User: How does this starting nanobody sit on its target, a CBS domain-containing protein from Gammaproteobacteria?
Target: MITNPQTAADIMTSDVISVRPTTTIAQARALMNTHSIRHLPVVDEGDRFVGVVTQKAMLAEILRITDQFGIQGVASQTEQRPVSEILGKDVETIQPQLSLVEAGKFFLECKHGSLPVLEDGRLVGILTSADFVKLSVALLERA
Starting nanobody: EVQLVESGGGLVQAGGSLRLSCVASGISRRMDLAAWYRQPPGNERDWVATILNRAIFYADSVKGRFTVSRDNAKNTLYLQMNSLEPEDTATYYCWDVSRGIWGQGTLVTVSS

Folding the sequences together gives this model.
Amino acid sequence: MITNPQTAADIMTSDVISVRPTTTIAQARALMNTHSIRHLPVVDEGDRFVGVVTQKAMLAEILRITDQFGIQGVASQTEQRPVSEILGKDVETIQPQLSLVEAGKFFLECKHGSLPVLEDGRLVGILTSADFVKLSVALLERA
Amino acid sequence: EVQLVESGGGLVQAGGSLRLSCVASGISRRMDLAAWYRQPPGNERDWVATILNRAIFYADSVKGRFTVSRDNAKNTLYLQMNSLEPEDTATYYCWDVSRGIWGQGTLVTVSS
């Protein structure tokens, strides 16, 4: 029981929705819509982290498909193309023990809205700037 | 559509215990930010406790006597209330903060 959260592990989402590199763009888009998320971690068979699919990258690819195949071709192309084609591999990640101060500074300085949390290369959670907003609400309710 | 239903309230003697439940229906994911509030008769709602994933925060007036726990398999948030005092008499509400949804409340009456 944690009454004074200090690390990423204390407030991160540990039940992370993730996909495989072979997951189609259509499937990933549906997951993002259903769960109202904008970043999908991609893991292999052993839950090893391999990258992130962002909503921005997905929309950019859909625009490219539209330019190449027309709008009527978008459904068929997105149903066949895997997320590995639009995977962000150069993604900053953190350990569960990283302090919330350091994580907060990262979000203030960096352009990304999420930090995959890894333990020995395995995805164990995700920390987002929204988690800091939620923490602020919880702390303010105590006042 | 998400609905919250509190239960477990009732009449109890001072010094006694009660366990309140808040069952969430219609959700595919757990309540990651949730709270217990209480409204004493004739007064405003007071904050009791908040849970944010693994972190739990308590009001000073209940710290050490009340315990929040969660059963994600049942989508249920619990409030174990021990060493109850007449001042704990109130309608207790569950609040899914992230979704902005309140339960209907369960009445706890502590007799002296």
């Amino acid at each position: 029981m944690i009454t004074n959260p200090q690390t990423a592990a204390d407030i991160m989402t540990s039940d992370v929705i993730s996909v495989r590199p072979t997951t189609t763009i259509a499937q990933a888009r549906a997951l993002m819509n259903t769960h109202s998320i904008r970043h999908l971690p991609v893991v292999d068979e052993g839950d090893r982290f391999v990258g992130v699919v962002t909503q921005k990258a997905m929309l950019a690819e859909i625009l490219r498909i539209t330019d190449q195949f027309g709008i009527q071709g978008v459904a068929s192309q997105t149903e066949q193309r895997p997320v590995s084609e639009i995977l962000g591999k150069d993604v900053e990640t953190i350990q569960p023990q990283l302090s919330l101060v350091e994580a907060g500074k990262f979000f203030l300085e960096c352009k990304h809205g999420s930090l995959p949390v890894l333990e020995d290369g395995r995805l164990v959670g995700i920390l987002t700037s929204a988690d800091f907003v939620k923490l602020s609400v919880a702390l303010l309710e105590r006042a | 559509e998400v609905q919250l239903v509190e239960s477990g309230g009732g009449l109890v003697q001072a010094g006694g215990s009660l366990r309140l439940s808040c069952v969430a229906s219609g959700i595919s994911r757990r309540m990651d930010l949730a709270a217990w509030y209480r409204q004493p008769p004739g007064n405003e709602r007071d904050w009791v406790a908040t849970i944010l994933n693994r972190a739990i925060f308590y009001a000073d007036s209940v710290k050490g006597r009340f315990t929040v726990s969660r059963d994600n398999a049942k989508n249920t948030l619990y409030l174990q209330m021990n060493s109850l005092e007449p001042e704990d008499t109130a309608t207790y509400y569950c609040w899914d903060v992230s979704r902005g949804i309140w339960g209907q409340g369960t009445l706890v009456t502590v007799s002296s």

Reply: The structures and outcomes here come from a prediction model, and real binding may differ. Numbering runs sequentially along each chain, without an antibody scheme. The binder's CDR2 lies against the target's N-terminal stretch, M1 to M12, and the helix spanning K134 to R142. CDR1 and framework residues Y37 and W47 also meet that helix. This design is our initial baseline.

User: Binder R29, in CDR1, grazes target H35. Would the R29V variant bind weaker than the baseline, or stronger?

Reply: Probably neither; they are predicted to be roughly equal. Valine makes no lasting contact, suggesting this position contributes little. R29 stays.

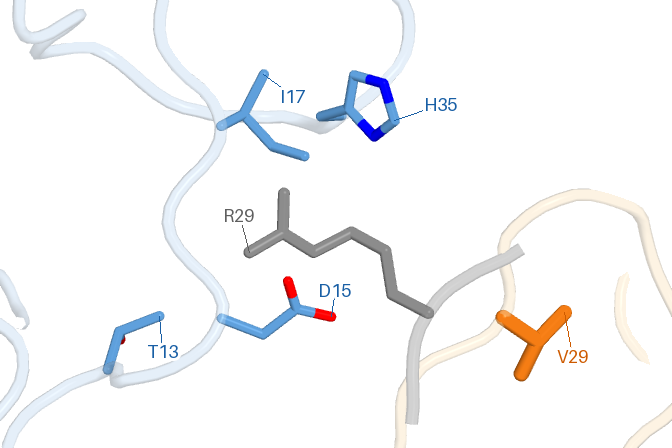
R29V near target D15 and H35, with the old side chain gray, the new one orange and target residues blue. In every panel, a dashed line is a polar contact in that particular model; the description keeps to bonds found in a majority of the models.

User: S98, in CDR3, brushes target K134. Is binding gained or reduced with S98D?

Reply: Reduced, by prediction. Aspartate might seem a natural partner for lysine, but the model finds no reliable placement for this variant, leaving the cause unclear.

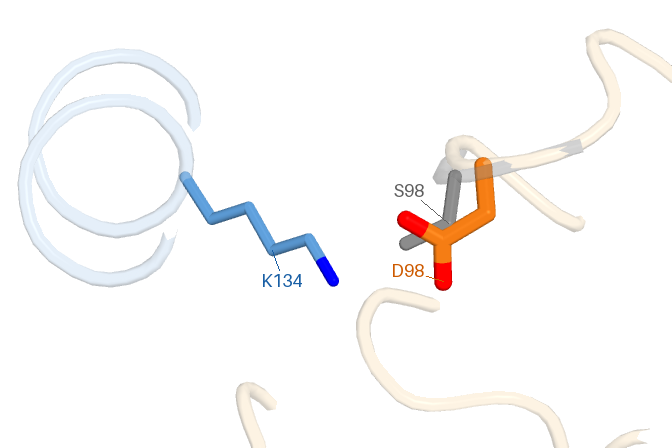
S98D beside target K134.

User: CDR2's L52 rests against target I11, K134 and L135. Does L52W tend to improve or spoil binding?

Reply: It is predicted to spoil it. No dependable pose emerges; tryptophan may be too bulky for the space between these residues.

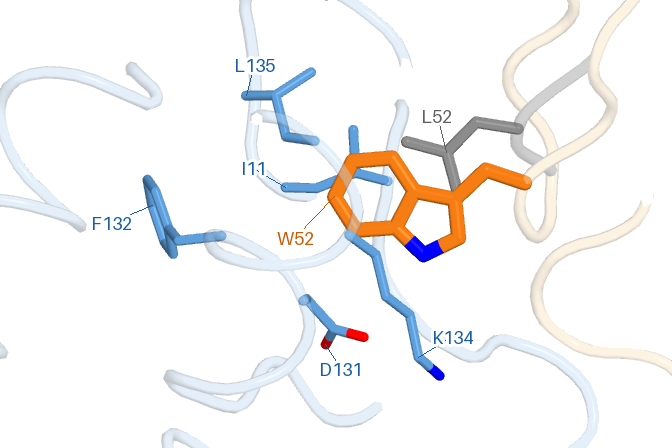
L52W among target I11, K134 and L135.

User: I56, in CDR2, touches target M1 and hydrogen-bonds with I2, backbone to backbone. Would I56R bind weaker or stronger?

Reply: Roughly equally, the model suggests, though the pose is uncertain. A backbone bond could survive a new side chain, but that is conjecture. I56 stays.

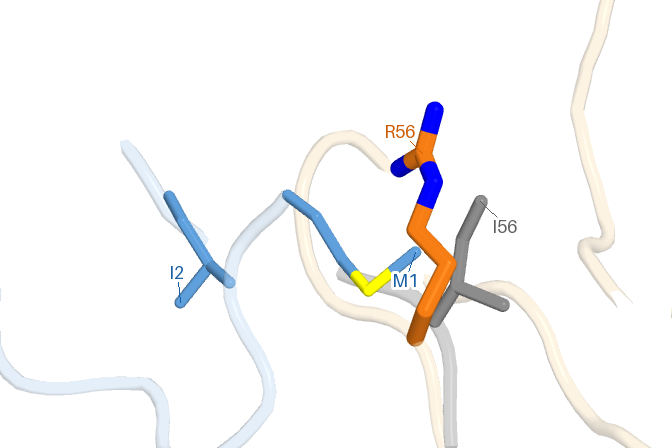
I56R beside target M1 and I2.

User: CDR1's D32 forms a salt bridge with target K134. Is binding gained or reduced with D32F?

Reply: The prediction is reduced, with no trustworthy pose. Phenylalanine cannot pair with lysine's charge, which may explain it.

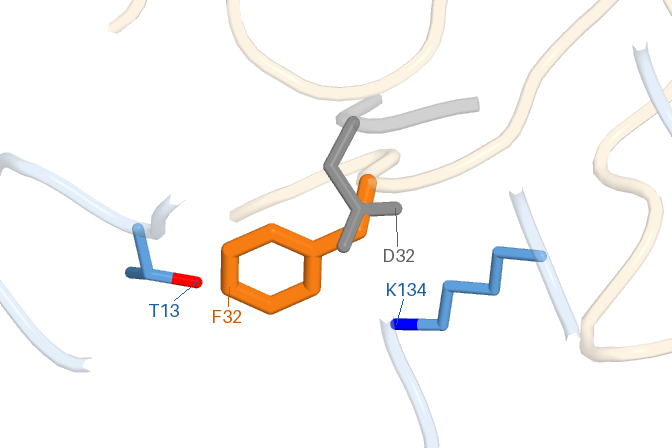
D32F near target T13 and K134.

User: Its neighbor L33 lies against target K134 and V137. Does L33I improve or spoil binding?

Reply: It spoils computed binding, and the placement becomes uncertain. Isoleucine is equally greasy, but branching next to the backbone may fit this surface poorly.

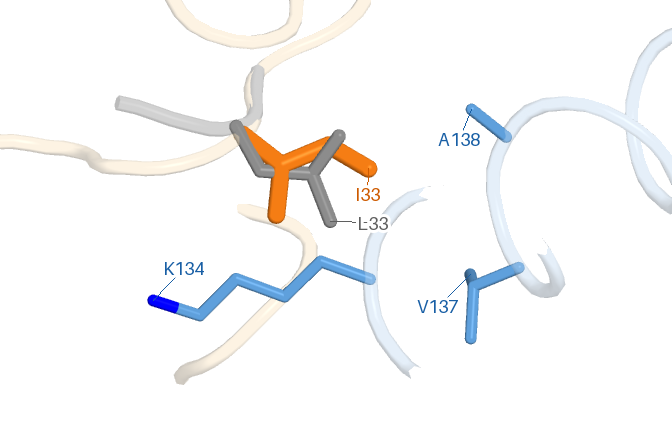
L33I beside target K134, V137 and A138.

User: R54, in CDR2, leans on target I2. Would R54E be weaker or stronger?

Reply: Weaker is the prediction, without a settled pose. Possibly the nearby target D10 and D15 repel glutamate.

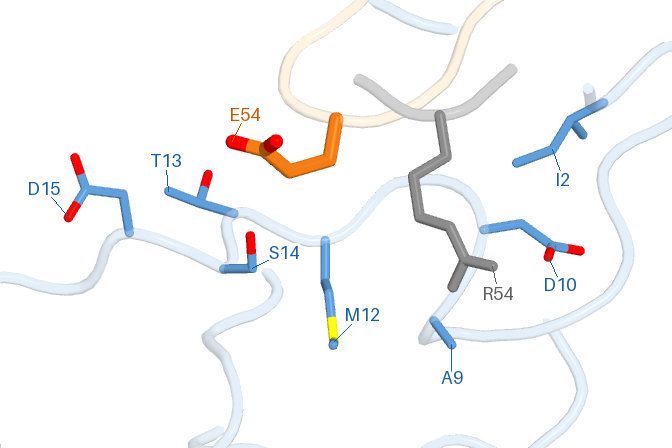
R54E near target I2, D10 and D15.

User: CDR1's R30 skims target S14, while CDR2's T50 touches A138 and hydrogen-bonds to E141. Is binding gained or reduced with R30G and T50R together?

Reply: Reduced in the model, which cannot place the binder confidently. Arginine might crowd the helix, or glycine loosen CDR1; the effects cannot be separated.

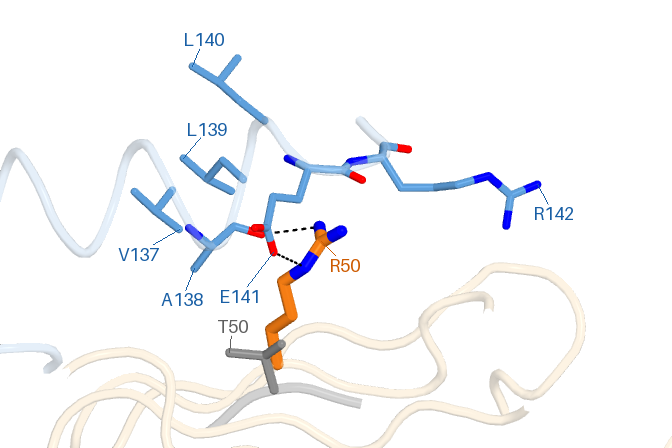
T50R near target A138, E141 and R142.

User: CDR2's F57 nestles among target P5, A138, L139 and R142. Does F57Y improve or spoil binding?

Reply: It is expected to spoil it. The pose is unreliable, perhaps because this largely nonpolar patch accommodates a hydroxyl poorly.

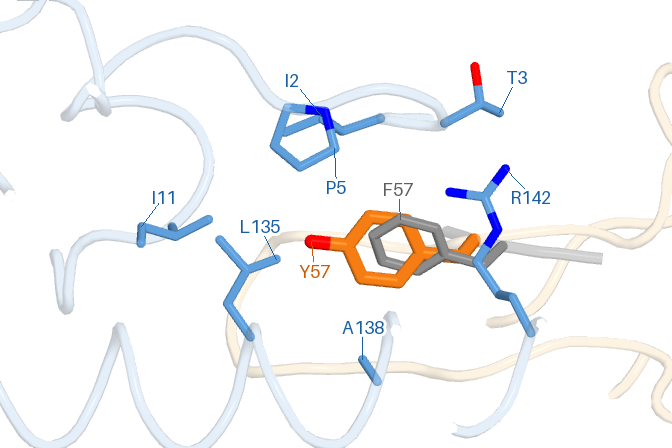
F57Y among target P5, L135, A138 and R142.

User: R54 meets target I2, and CDR3's V97 only grazes V137 and E141. Would R54N with V97Y be weaker or stronger?

Reply: Stronger, the model predicts, so both enter the baseline. N54 bonds backbone to backbone with target I2, and hydrogen-bonds to S14 and the backbones of A9 and M12, while binder N53 loses its bond to M12. Y97 packs against V137 and E141 and hydrogen-bonds to the latter. Both plausibly help by satisfying polar groups, but this variant cannot divide the credit.

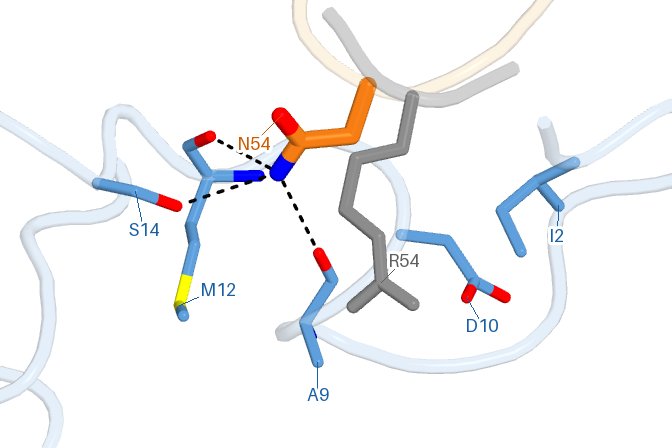
R54N among target I2, A9, M12 and S14.

User: Given Y97's packing and its bond to target E141, is binding gained or reduced with Y97F?

Reply: Greatly reduced in the prediction, with no credible pose. Only the hydroxyl is removed, so its bond to E141 probably matters, and a bare ring is no substitute.

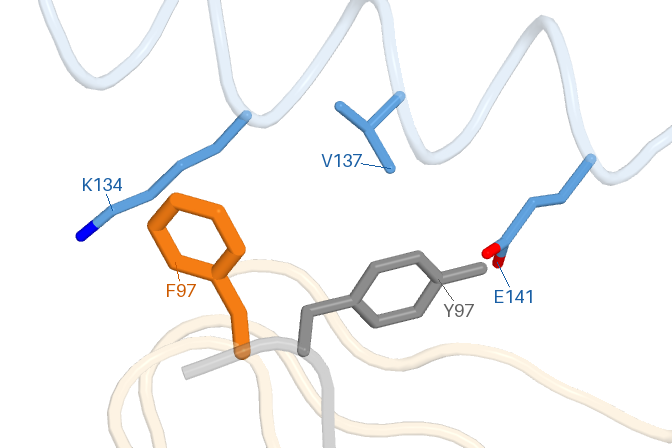
Y97F near target K134, V137 and E141.

User: CDR2's A55 touches target I2 and P5 and pairs backbones with D10. Does A55M improve or spoil binding?

Reply: Modelled binding suffers, and no clear pose results. With the backbones so close, methionine may lack room.

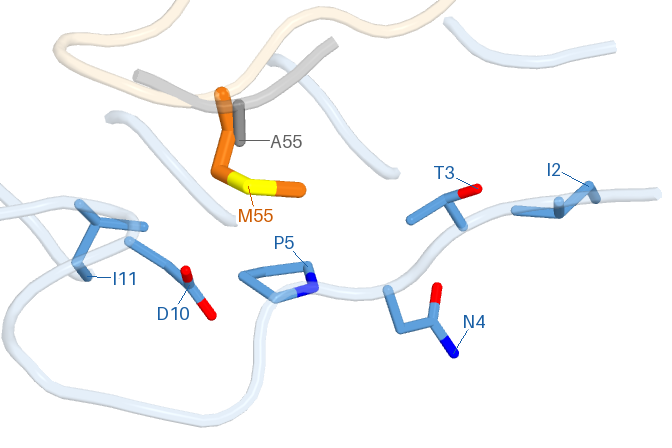
A55M near target I2, P5 and D10.

User: I56 still touches target M1 and pairs backbones with I2. Would I56V be weaker or stronger?

Reply: Stronger, as computed, and V56 joins the baseline. Valine keeps the same contacts, so they don't explain the gain.

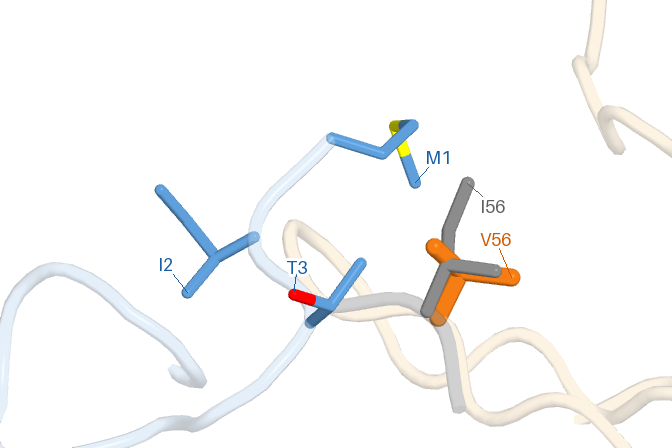
I56V beside target M1, I2 and T3.

User: N54 bonds with target I2, A9, M12 and S14, and touches D10. Is binding gained or reduced with N54S?

Reply: The model expects it to be reduced. Serine trades that network for a hydrogen bond to D10's backbone. Binder I51 and V56 also leave target M1, while Y58 meets it. Asparagine's longer amide seems better suited to bridging this loop.

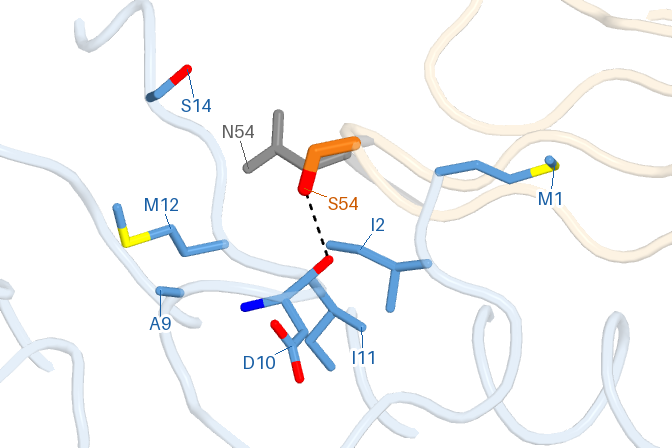
N54S among target I2, D10, M12 and S14.

User: L33 remains against target K134 and V137. Does L33F improve or spoil binding?

Reply: It improves predicted binding, and F33 enters the baseline. The partners are unchanged, though binder F57 loses touch with target R142. A flat ring may cover valine and lysine's hydrocarbon stem better than leucine or isoleucine can.

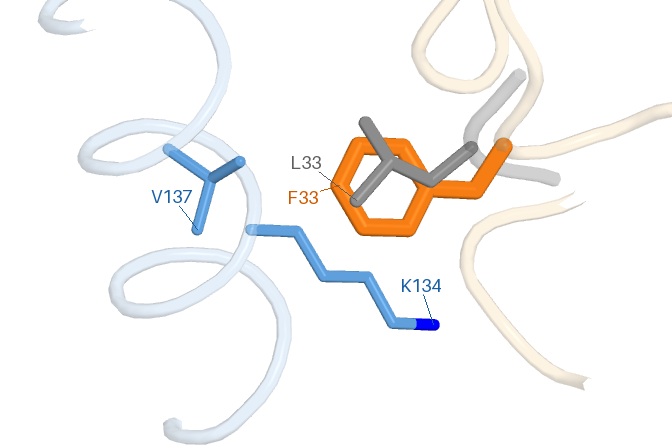
L33F beside target K134 and V137.

User: CDR2's I51 rests on target M1. Would I51D be weaker or stronger?

Reply: Weaker, by the prediction. Aspartate holds no stable contact, binder N53 stops packing against target I11, and N54 loses its backbone bond with I2. Binder R29 reaches target H35 and S36, and D32 regains its salt bridge with K134, apparently without compensating. A charge beside methionine may unsettle CDR2.

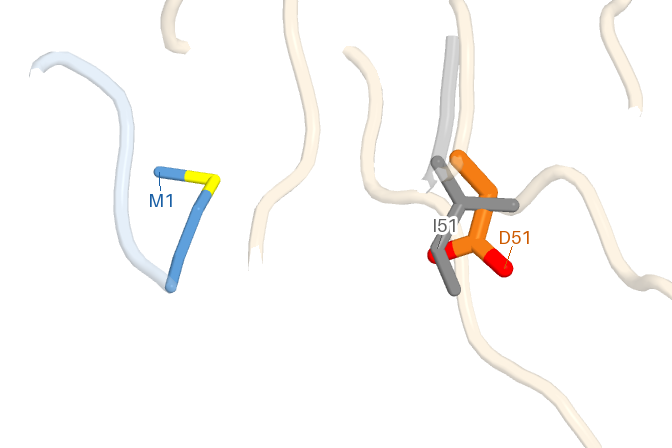
I51D beside target M1.

User: F33 covers target K134 and V137. Is binding gained or reduced with F33Y?

Reply: Reduced, in the model. Tyrosine keeps K134 but loses V137. Binder Y97 also slips off V137, and Y58 off target T3. The hydroxyl may displace the ring from this nonpolar spot.

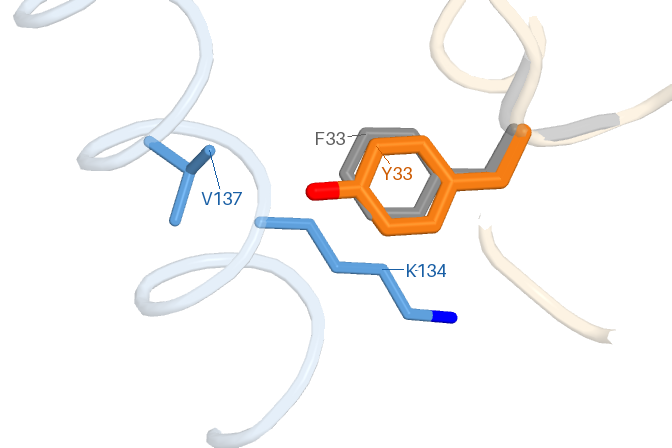
F33Y beside target K134 and V137.

User: V56 touches target M1 and pairs backbones with I2; Y97 touches V137 and bonds to E141. Does V56A with Y97D improve or spoil binding?

Reply: It seems to do neither in the prediction, so the baseline stands. A56 keeps valine's contacts, and D97 instead forms a salt bridge with target K134. Binder Y37 gains packing with E141 and F57 with R142, while Y58 loses T3. The bridge may offset tyrosine's lost bond, though the paired swaps leave that uncertain.

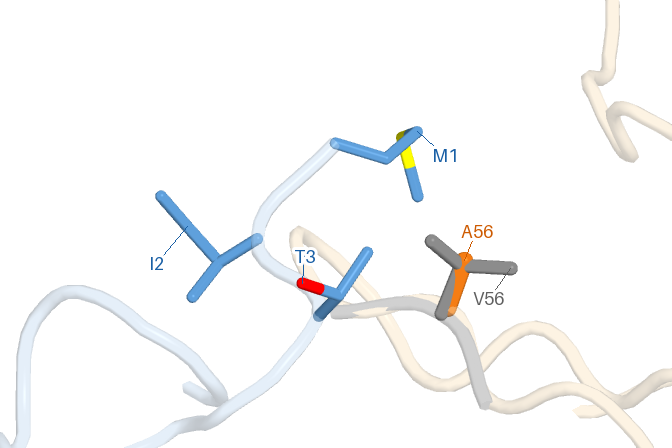
V56A beside target M1, I2 and T3.

User: Which design comes out best overall?

Reply: The one carrying L33F, R54N, I56V and V97Y. It is predicted to bind far better than the start, with a confidently modelled interface.
Final nanobody: EVQLVESGGGLVQAGGSLRLSCVASGISRRMDFAAWYRQPPGNERDWVATILNNAVFYADSVKGRFTVSRDNAKNTLYLQMNSLEPEDTATYYCWDYSRGIWGQGTLVTVSS

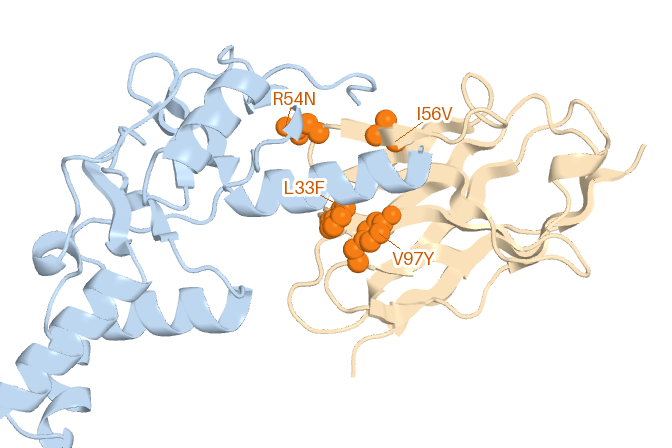
The final complex, with the target pale blue, the binder pale orange and side chains that differ from the start as orange spheres.

User: What does this target want from a binder?

Reply: The predictions favor a CDR2 that hydrogen-bonds along the target's N-terminal backbone, using N53, N54, A55 and V56. Asparagine does best among the residues tried at 54, a small side chain suits 55, and valine edges out isoleucine at 56. Nonpolar I51 covers target M1.

Against the target's helix, they favor nonpolar F33, L52 and F57 over K134, L135, V137, A138 and L139, with binder T50 and W47 alongside. Target E141 takes hydrogen bonds from binder Y37 and Y97. Position 97 appears to want a polar partner for a target charge: tyrosine for E141, or possibly aspartate for K134.

They argue against extra bulk at 52 or 55, hydroxyls on the rings at 33 or 57, isoleucine at 33, and acids at 51, 54 or 98. Phenylalanine is disfavored at 32, and especially at 97.